# Editing a minibinder against a Mediterraneibacter PurC-like protein

The target is a purine catabolism PurC-like domain-containing protein from Mediterraneibacter.

Target sequence: MKYTVKDLLESKQFPEMKLISGESELDREIKGARILEVPNMELFLSGGEILLTSLRTYENVEYQEFLEHLEGISKKHISAFVVREDQKTELQRSYLTILLEYAKSHQIPVIEIPKTMHYWGIIKHVLTCIYDMETAKLTYFKTTHDSLGGGVALLIS

Starting minibinder: QNDKRLKREVRDLLEALADFDDDDDPEEIIRALEKFISYLKNYAKENGSKSRMADQLLKVLEDVIDVFRVEGKSGDFREILRDFRRILELLLRQ

The predicted pose of the binder on its target:
Amino acid sequence: MKYTVKDLLESKQFPEMKLISGESELDREIKGARILEVPNMELFLSGGEILLTSLRTYENVEYQEFLEHLEGISKKHISAFVVREDQKTELQRSYLTILLEYAKSHQIPVIEIPKTMHYWGIIKHVLTCIYDMETAKLTYFKTTHDSLGGGVALLIS
Amino acid sequence: QNDKRLKREVRDLLEALADFDDDDDPEEIIRALEKFISYLKNYAKENGSKSRMADQLLKVLEDVIDVFRVEGKSGDFREILRDFRRILELLLRQ
Repeated sequence: MKYTVKDLLESKQFPEMKLISGESELDREIKGARILEVPNMELFLSGGEILLTSLRTYENVEYQEFLEHLEGISKKHISAFVVREDQKTELQRSYLTILLEYAKSHQIPVIEIPKTMHYWGIIKHVLTCIYDMETAKLTYFKTTHDSLGGGVALLIS
Repeated sequence: QNDKRLKREVRDLLEALADFDDDDDPEEIIRALEKFISYLKNYAKENGSKSRMADQLLKVLEDVIDVFRVEGKSGDFREILRDFRRILELLLRQ
């Protein structure tokens, strides 16, 4: 069992989340969450993250550098962007437009949240679901092995 | 993956966090978390970034700290710490 972008969107915890693109890619597995408010964050991505941002970090970033950050992110195979409606400058709004076009061309889901929604609530929910599923998998595997009395060795002699 | 030392340090952190109460200065808790971030970064460097648990812990802890930086002066710092402790316990089960 895996926790997906679809599972996040169907959660009753966040009724204000809106999918704005990438409907065909909702089966992407979510393996973590990160706040994209620090430059060079892409160096620490391992794949399967949702990225939460209002694009505040990029207010002092040149256009070409912003494009390079997006390209770096694309190489990491993230699961979705989660964009909070909190752009305060024209530059942030223009970079949002670029991000939306980028995500669409790379088939990356984009979810919009209102500026009143806190990142921690989303991060806590996602991490709890992921780690509960990991625990459930280990419990099932252990119970199945114990019930079968150690199982049958499938070794080719 | 030689995470036995890391699991011991996480259990020590959990024990230290349980000692804080509602009257403690939240800044002391923040400083304790920042020290543990420094430990995790050092641990990851020593292990060549091959500890999945260290990577997960660093992400969670940096997210906790960044939440305070981005969303300002939340009055629910203790709730975030409680949630964080639960996530740490889930990670230790793996």

Every structure and binding outcome here is computed, not measured.

## Design 1: V67K

Should V67K be considered a gain-of-binding variant?

Result: No, it is predicted to lose much of its binding. V67, in the binder's third helix, packs against the target's W120. With lysine there, no reliable complex is predicted, plausibly because a long, charged side chain fits poorly where a compact, nonpolar one meets an aromatic ring. The starting design remains the current lead.

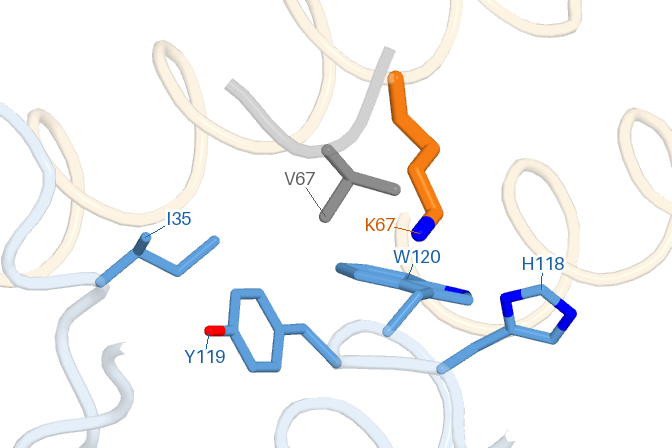
V67K overlaid on the earlier pose near target I35, H118, Y119 and W120, with the old side chain gray, the new one orange and target residues blue. In every panel, a dashed line is a polar contact in that particular model; only those that persist from model to model count as bonds in the text.

## Design 2: R52K

Does R52K leave the binder binding better or worse than the current lead?

Result: Better, by prediction. Arginine and lysine at this helix 3 position both form a salt bridge with target E134. The charge pairing is preserved, so the contacts do not explain the gain. R52K is carried forward.

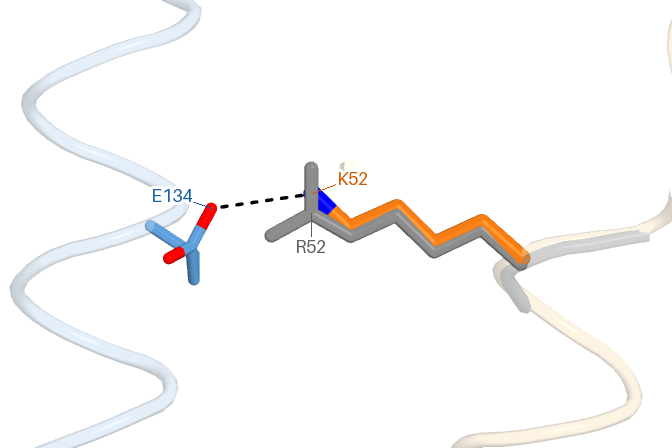
R52K beside target E134, with the old binder overlaid on the new pose.

## Design 3: D66S

Would the D66S variant bind less well than the current lead?

Result: Yes, it is expected to bind less well. In the current lead, D66 on helix 3 pairs with target R34 and rests against target I35. Serine keeps only the I35 contact. New hydrogen bonds appear elsewhere, from binder K59 to target S46 and binder Q94 to target T135, but apparently do not offset the lost salt bridge. The edit is dropped.

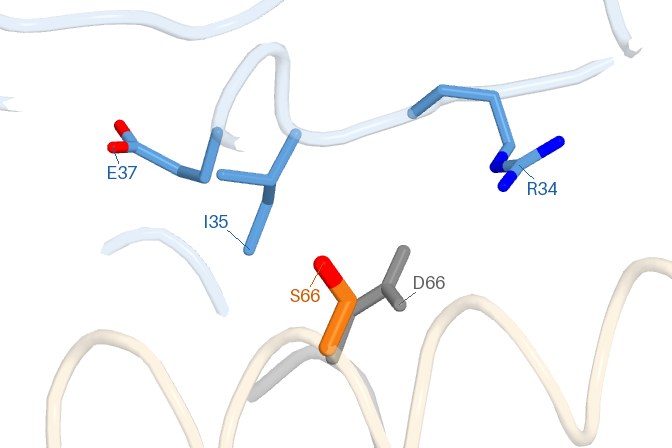
D66S near target R34, I35 and E37.

## Design 4: G75L

Would G75L hurt how this binder sticks to the target?

Result: No, it is predicted to help a great deal. G75 lies in the loop between binder helices 3 and 4 and makes no lasting target contact. Leucine packs against target H118, probably covering ring surface that glycine, with no side chain, cannot reach. G75L joins the current lead.

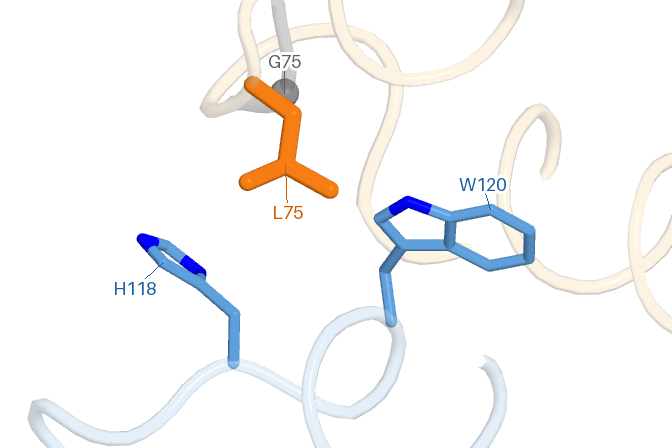
G75L near target H118 and W120, with the old binder overlaid on the new pose.

## Design 5: D66N + V67L

Does D66N + V67L count as a gain-of-binding variant?

Result: No, predicted binding falls sharply. The model finds no dependable placement for the binder. Asparagine lacks the charge that D66 offers target R34, while leucine may be too bulky for the space V67 fills against target W120. Either edit or both could be responsible, and neither is kept.

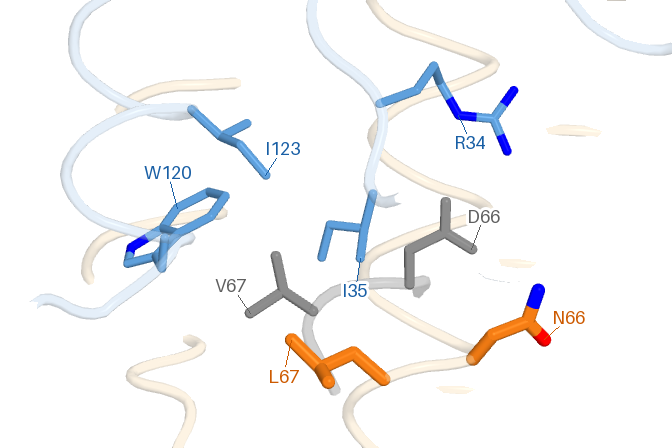
D66N + V67L overlaid on the earlier pose near target R34, I35, W120 and I123.

## Design 6: S74V

Is binding better or worse with S74V than in the current lead?

Result: Neither; predicted binding is about equal. The binder's loop residue S74 only grazes target H118, whereas valine packs against it. With binder L75 already on that histidine, more nonpolar contact may have little to add. Serine stays.

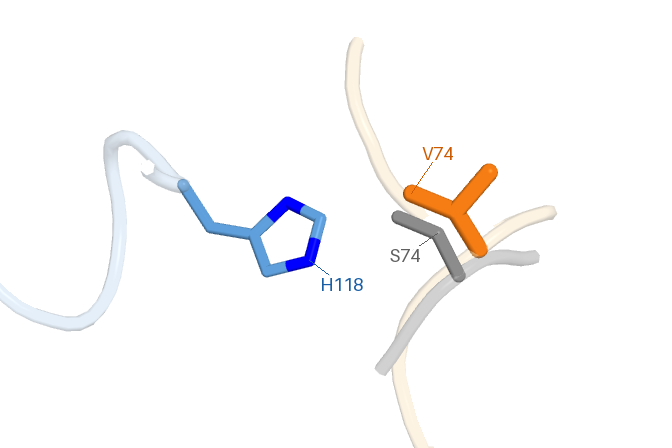
S74V beside target H118.

## Design 7: D66S + F84M

Would D66S + F84M bind less well than the current lead?

Result: No, it is predicted to bind better. S66 again gives up the salt bridge to target R34 and stays against target I35. At binder position 84, in helix 4, methionine has only marginal contact with target W120, as phenylalanine did.

These contacts do not account for the gain. D66S alone was unfavorable, which makes F84M a tempting explanation, but that comparison came before G75L, and F84M is never tested alone. Both edits are carried forward.

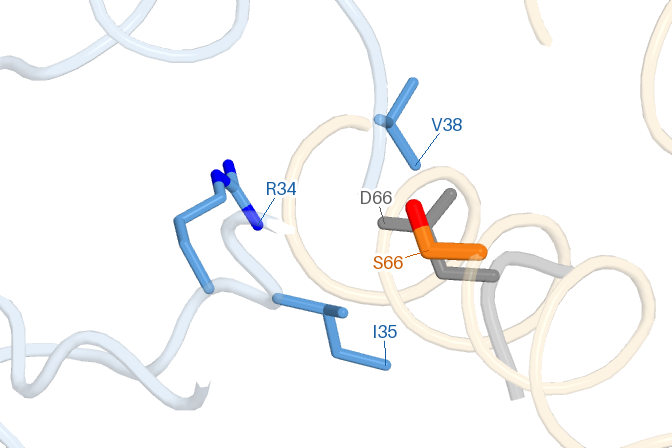
D66S near target R34, I35 and V38.

## Design 8: Q56I + L91M

Would Q56I + L91M hurt the binder's hold on the target?

Result: Yes, it is predicted to hurt badly. Binder positions 56 and 91, on helices 3 and 4, touch target Y131 both before and after. However, binder I87 and L90 lose their contacts with that tyrosine, while binder Q94 gains a hydrogen bond to target T135. The pair may disturb how several side chains fit around one ring, though the two effects cannot be separated. Both edits are dropped.

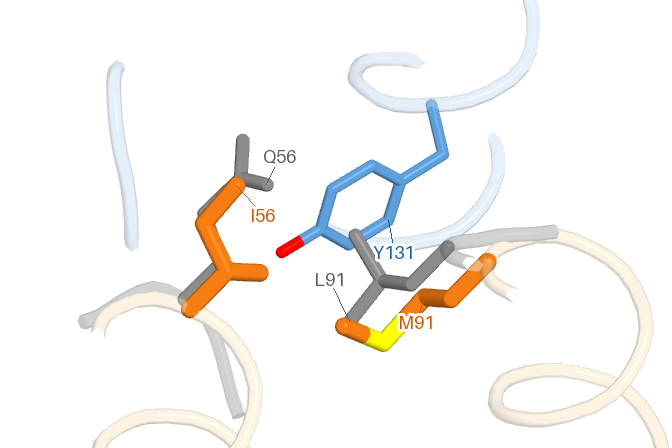
Q56I + L91M around target Y131.

## Design 9: V70G

Should V70G be considered a gain-of-binding variant?

Result: No, the predicted loss is large. V70, late in binder helix 3, packs against target E37 and Y119, and the glycine variant yields no trustworthy complex. Glycine removes that packing surface and also tends to destabilize helices, so both effects may contribute. Valine stays.

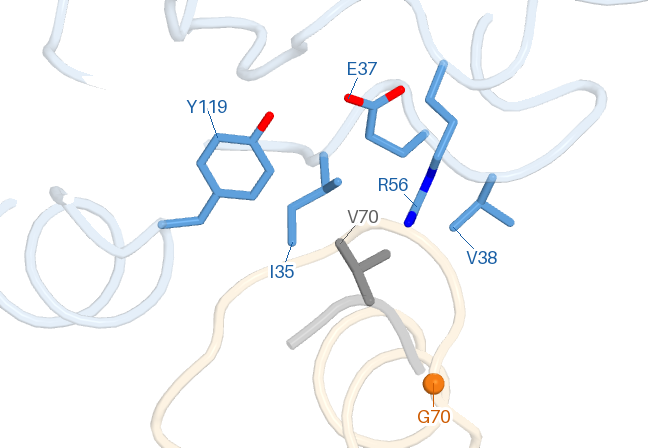
V70G overlaid on the earlier pose near target I35, E37, V38, R56 and Y119.

## Design 10: K52H + E71I

Does K52H + E71I leave binding better or worse than the current lead's?

Result: Much worse in the prediction. No convincing bound arrangement emerges. Binder E71, near the end of helix 3, forms a salt bridge with target R84, packs on target H118 and Y119, and hydrogen-bonds to the backbone of target Y119 and W120. Isoleucine's side chain can make none of those polar links. Histidine, usually uncharged, is also a poor substitute for K52 opposite target E134. Either loss could matter, and neither edit is kept.

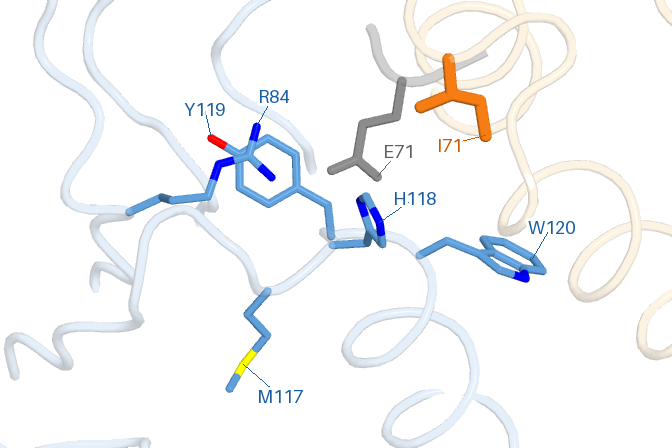
E71I overlaid on the earlier pose near target R84, H118, Y119 and W120.

## Design 11: N2K

Would the N2K variant bind less well than the current lead?

Result: No, it is expected to bind about as well. Neither residue at the start of binder helix 1 makes a steady target contact. Binder V70 loses its contact with target E37 in this model, with little apparent cost. The edit is not adopted.

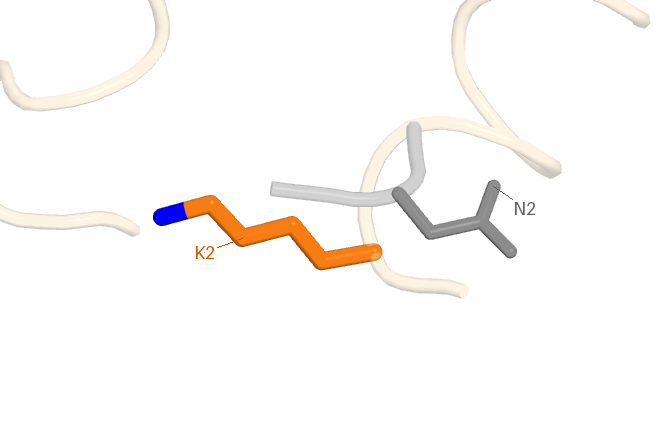
N2K, with the old binder overlaid on the new pose and no target residue close enough to draw.

## Design 12: V67K

Would V67K hurt binding when made in the current lead?

Result: Yes, it is predicted to hurt severely. Binder V67 still packs against target W120, and lysine again leaves the model without a reliable complex. The gains accumulated elsewhere do not rescue it, suggesting that this nonpolar contact is central. Valine stays.

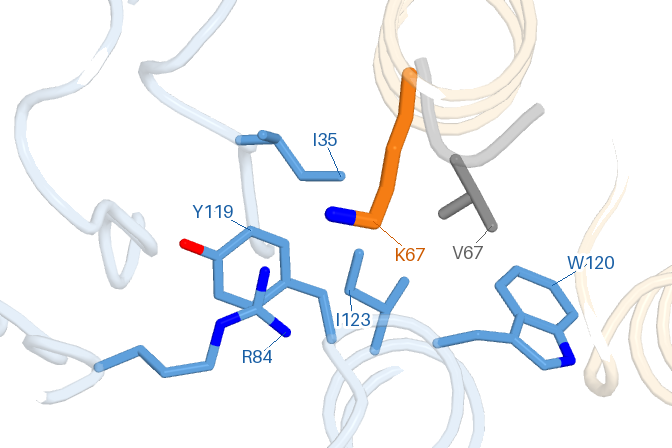
V67K overlaid on the earlier pose near target I35, R84, Y119, W120 and I123.

## Design 13: K52I + E71R

Is K52I + E71R a gain-of-binding variant?

Result: No, computed binding drops steeply. The binder's placement again becomes uncertain. Isoleucine cannot form K52's salt bridge with target E134. Arginine at binder position 71 would bring a positive charge toward target R84 and could not accept glutamate's hydrogen bonds from the backbone. As in design 10, both positions change together, so neither takes sole blame. The pair is dropped.

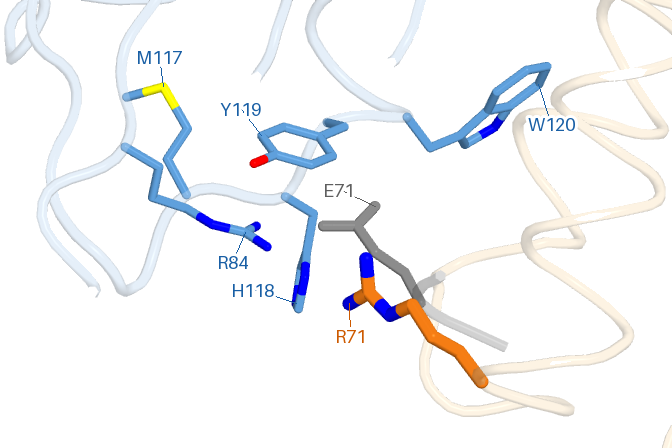
E71R overlaid on the earlier pose near target R84, H118, Y119 and W120.

## Design 14: D63N + I80F

Does D63N + I80F bind better or worse than the current lead?

Result: Better, according to the prediction. On binder helix 3, N63 trades aspartate's salt bridge with target R34 for a hydrogen bond to the backbone of target A33, and still packs on target I123. On helix 4, F80 takes over isoleucine's contact with target W120. Binder S74 gains a hydrogen bond to target H118, while binder K59 and I87 lose contacts with target S46 and L127, respectively.

Asparagine can donate a hydrogen bond that charged aspartate cannot, and phenylalanine offers tryptophan a broad aromatic surface. Either could explain the gain, and both are carried forward.

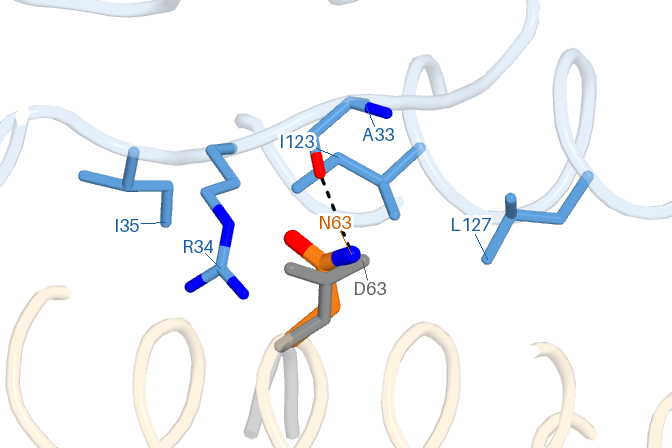
D63N near target A33, R34, I35, I123 and L127.

## Design 15: S66M

Would the S66M variant bind less well than the current lead?

Result: No, modelled binding is about the same. Methionine keeps serine's contact with target I35 and also reaches target V38. The added packing may be offset by the cost of fixing a flexible side chain in place. Serine stays.

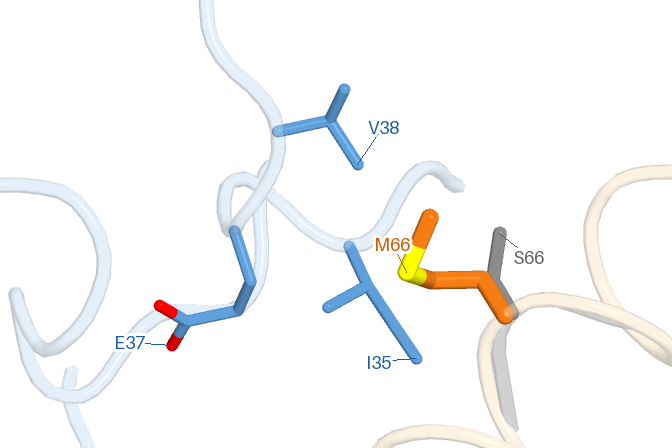
S66M near target I35, E37 and V38.

## Design 16: K52R

Would K52R hurt how this binder sticks?

Result: No, the prediction shows no real effect. Arginine keeps the salt bridge to target E134, and binder Q94 picks up a hydrogen bond to target T135. Lysine's advantage in design 2 does not recur, so it may depend on the rest of the binder. Lysine stays.

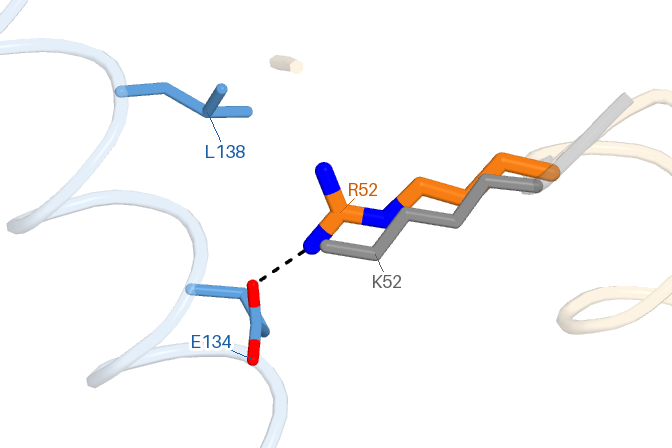
K52R near target E134 and L138.

## Design 17: E89Y

Should E89Y be considered a gain-of-binding variant?

Result: No, its predicted effect is neutral. Although it sits on binder helix 4 near interface residues, position 89 makes no persistent target contact as glutamate or tyrosine. The ring seems to find nothing to pack against, and the edit is not kept.

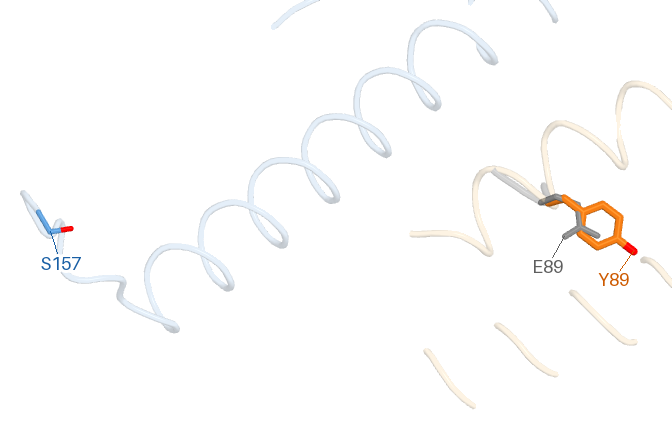
E89Y with target S157.

## Design 18: S74E

Does S74E leave binding better or worse than the current lead's?

Result: Neither; computed binding looks about equal. Binder S74 now makes two kinds of hydrogen bond with target H118, one involving backbone. Glutamate replaces these with packing against the histidine, and binder L75 gains contact with target W120. The exchanges may roughly cancel. Serine stays.

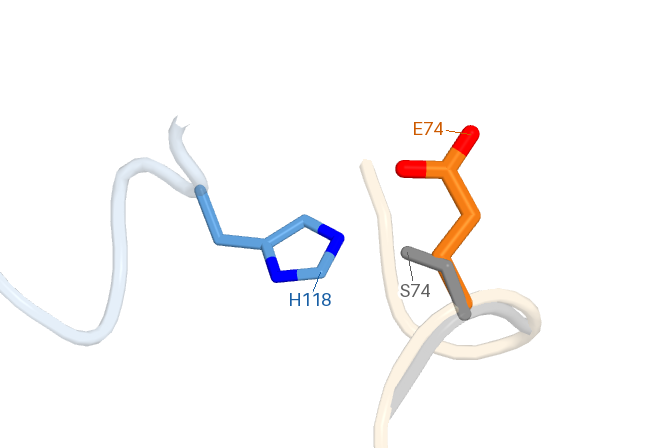
S74E beside target H118.

## What this target wants from a binder

Design 14 is the best overall, carrying R52K + D63N + D66S + G75L + I80F + F84M. It is predicted to bind far better than the starting design, with a confidently modelled interface.

Final sequence: QNDKRLKREVRDLLEALADFDDDDDPEEIIRALEKFISYLKNYAKENGSKSKMADQLLKVLENVISVFRVEGKSLDFREFLRDMRRILELLLRQ

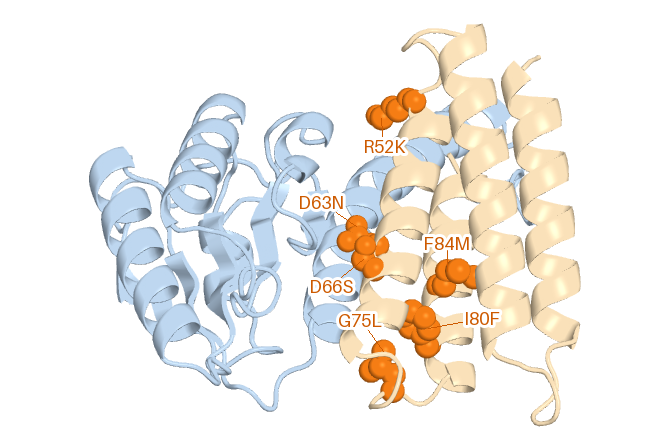
The final complex, with the target pale blue, the binder pale orange and side chains that differ from the start shown as orange spheres.

The predictions favor nonpolar packing on the target's aromatic residues. Binder V64, V67 and F80 surround target W120, and binder V70 meets target Y119. Binder Q56, V60, I87, L90 and L91 gather around target Y131. Leucine at binder position 75, against target H118, gives the largest predicted gain from a single edit.

Polar partners complete the modelled interface. The predictions favor lysine or arginine at binder position 52 for target E134, and keeping binder E71 for target R84 and the nearby backbone, although E71 is only ever changed alongside position 52. Binder E62 pairs with target R34, binder D83 with target K124, and binder N63 with the backbone of target A33. Binder positions 66 and 74 are more tolerant, with no particular benefit from extra packing.

The predictions argue against lysine at binder position 67, glycine at 70, removing the salt bridges at 52 and 71 together, and the pairs D66N + V67L and Q56I + L91M. Edits at binder positions 2 and 89, which lack steady target contacts, leave predicted binding about the same.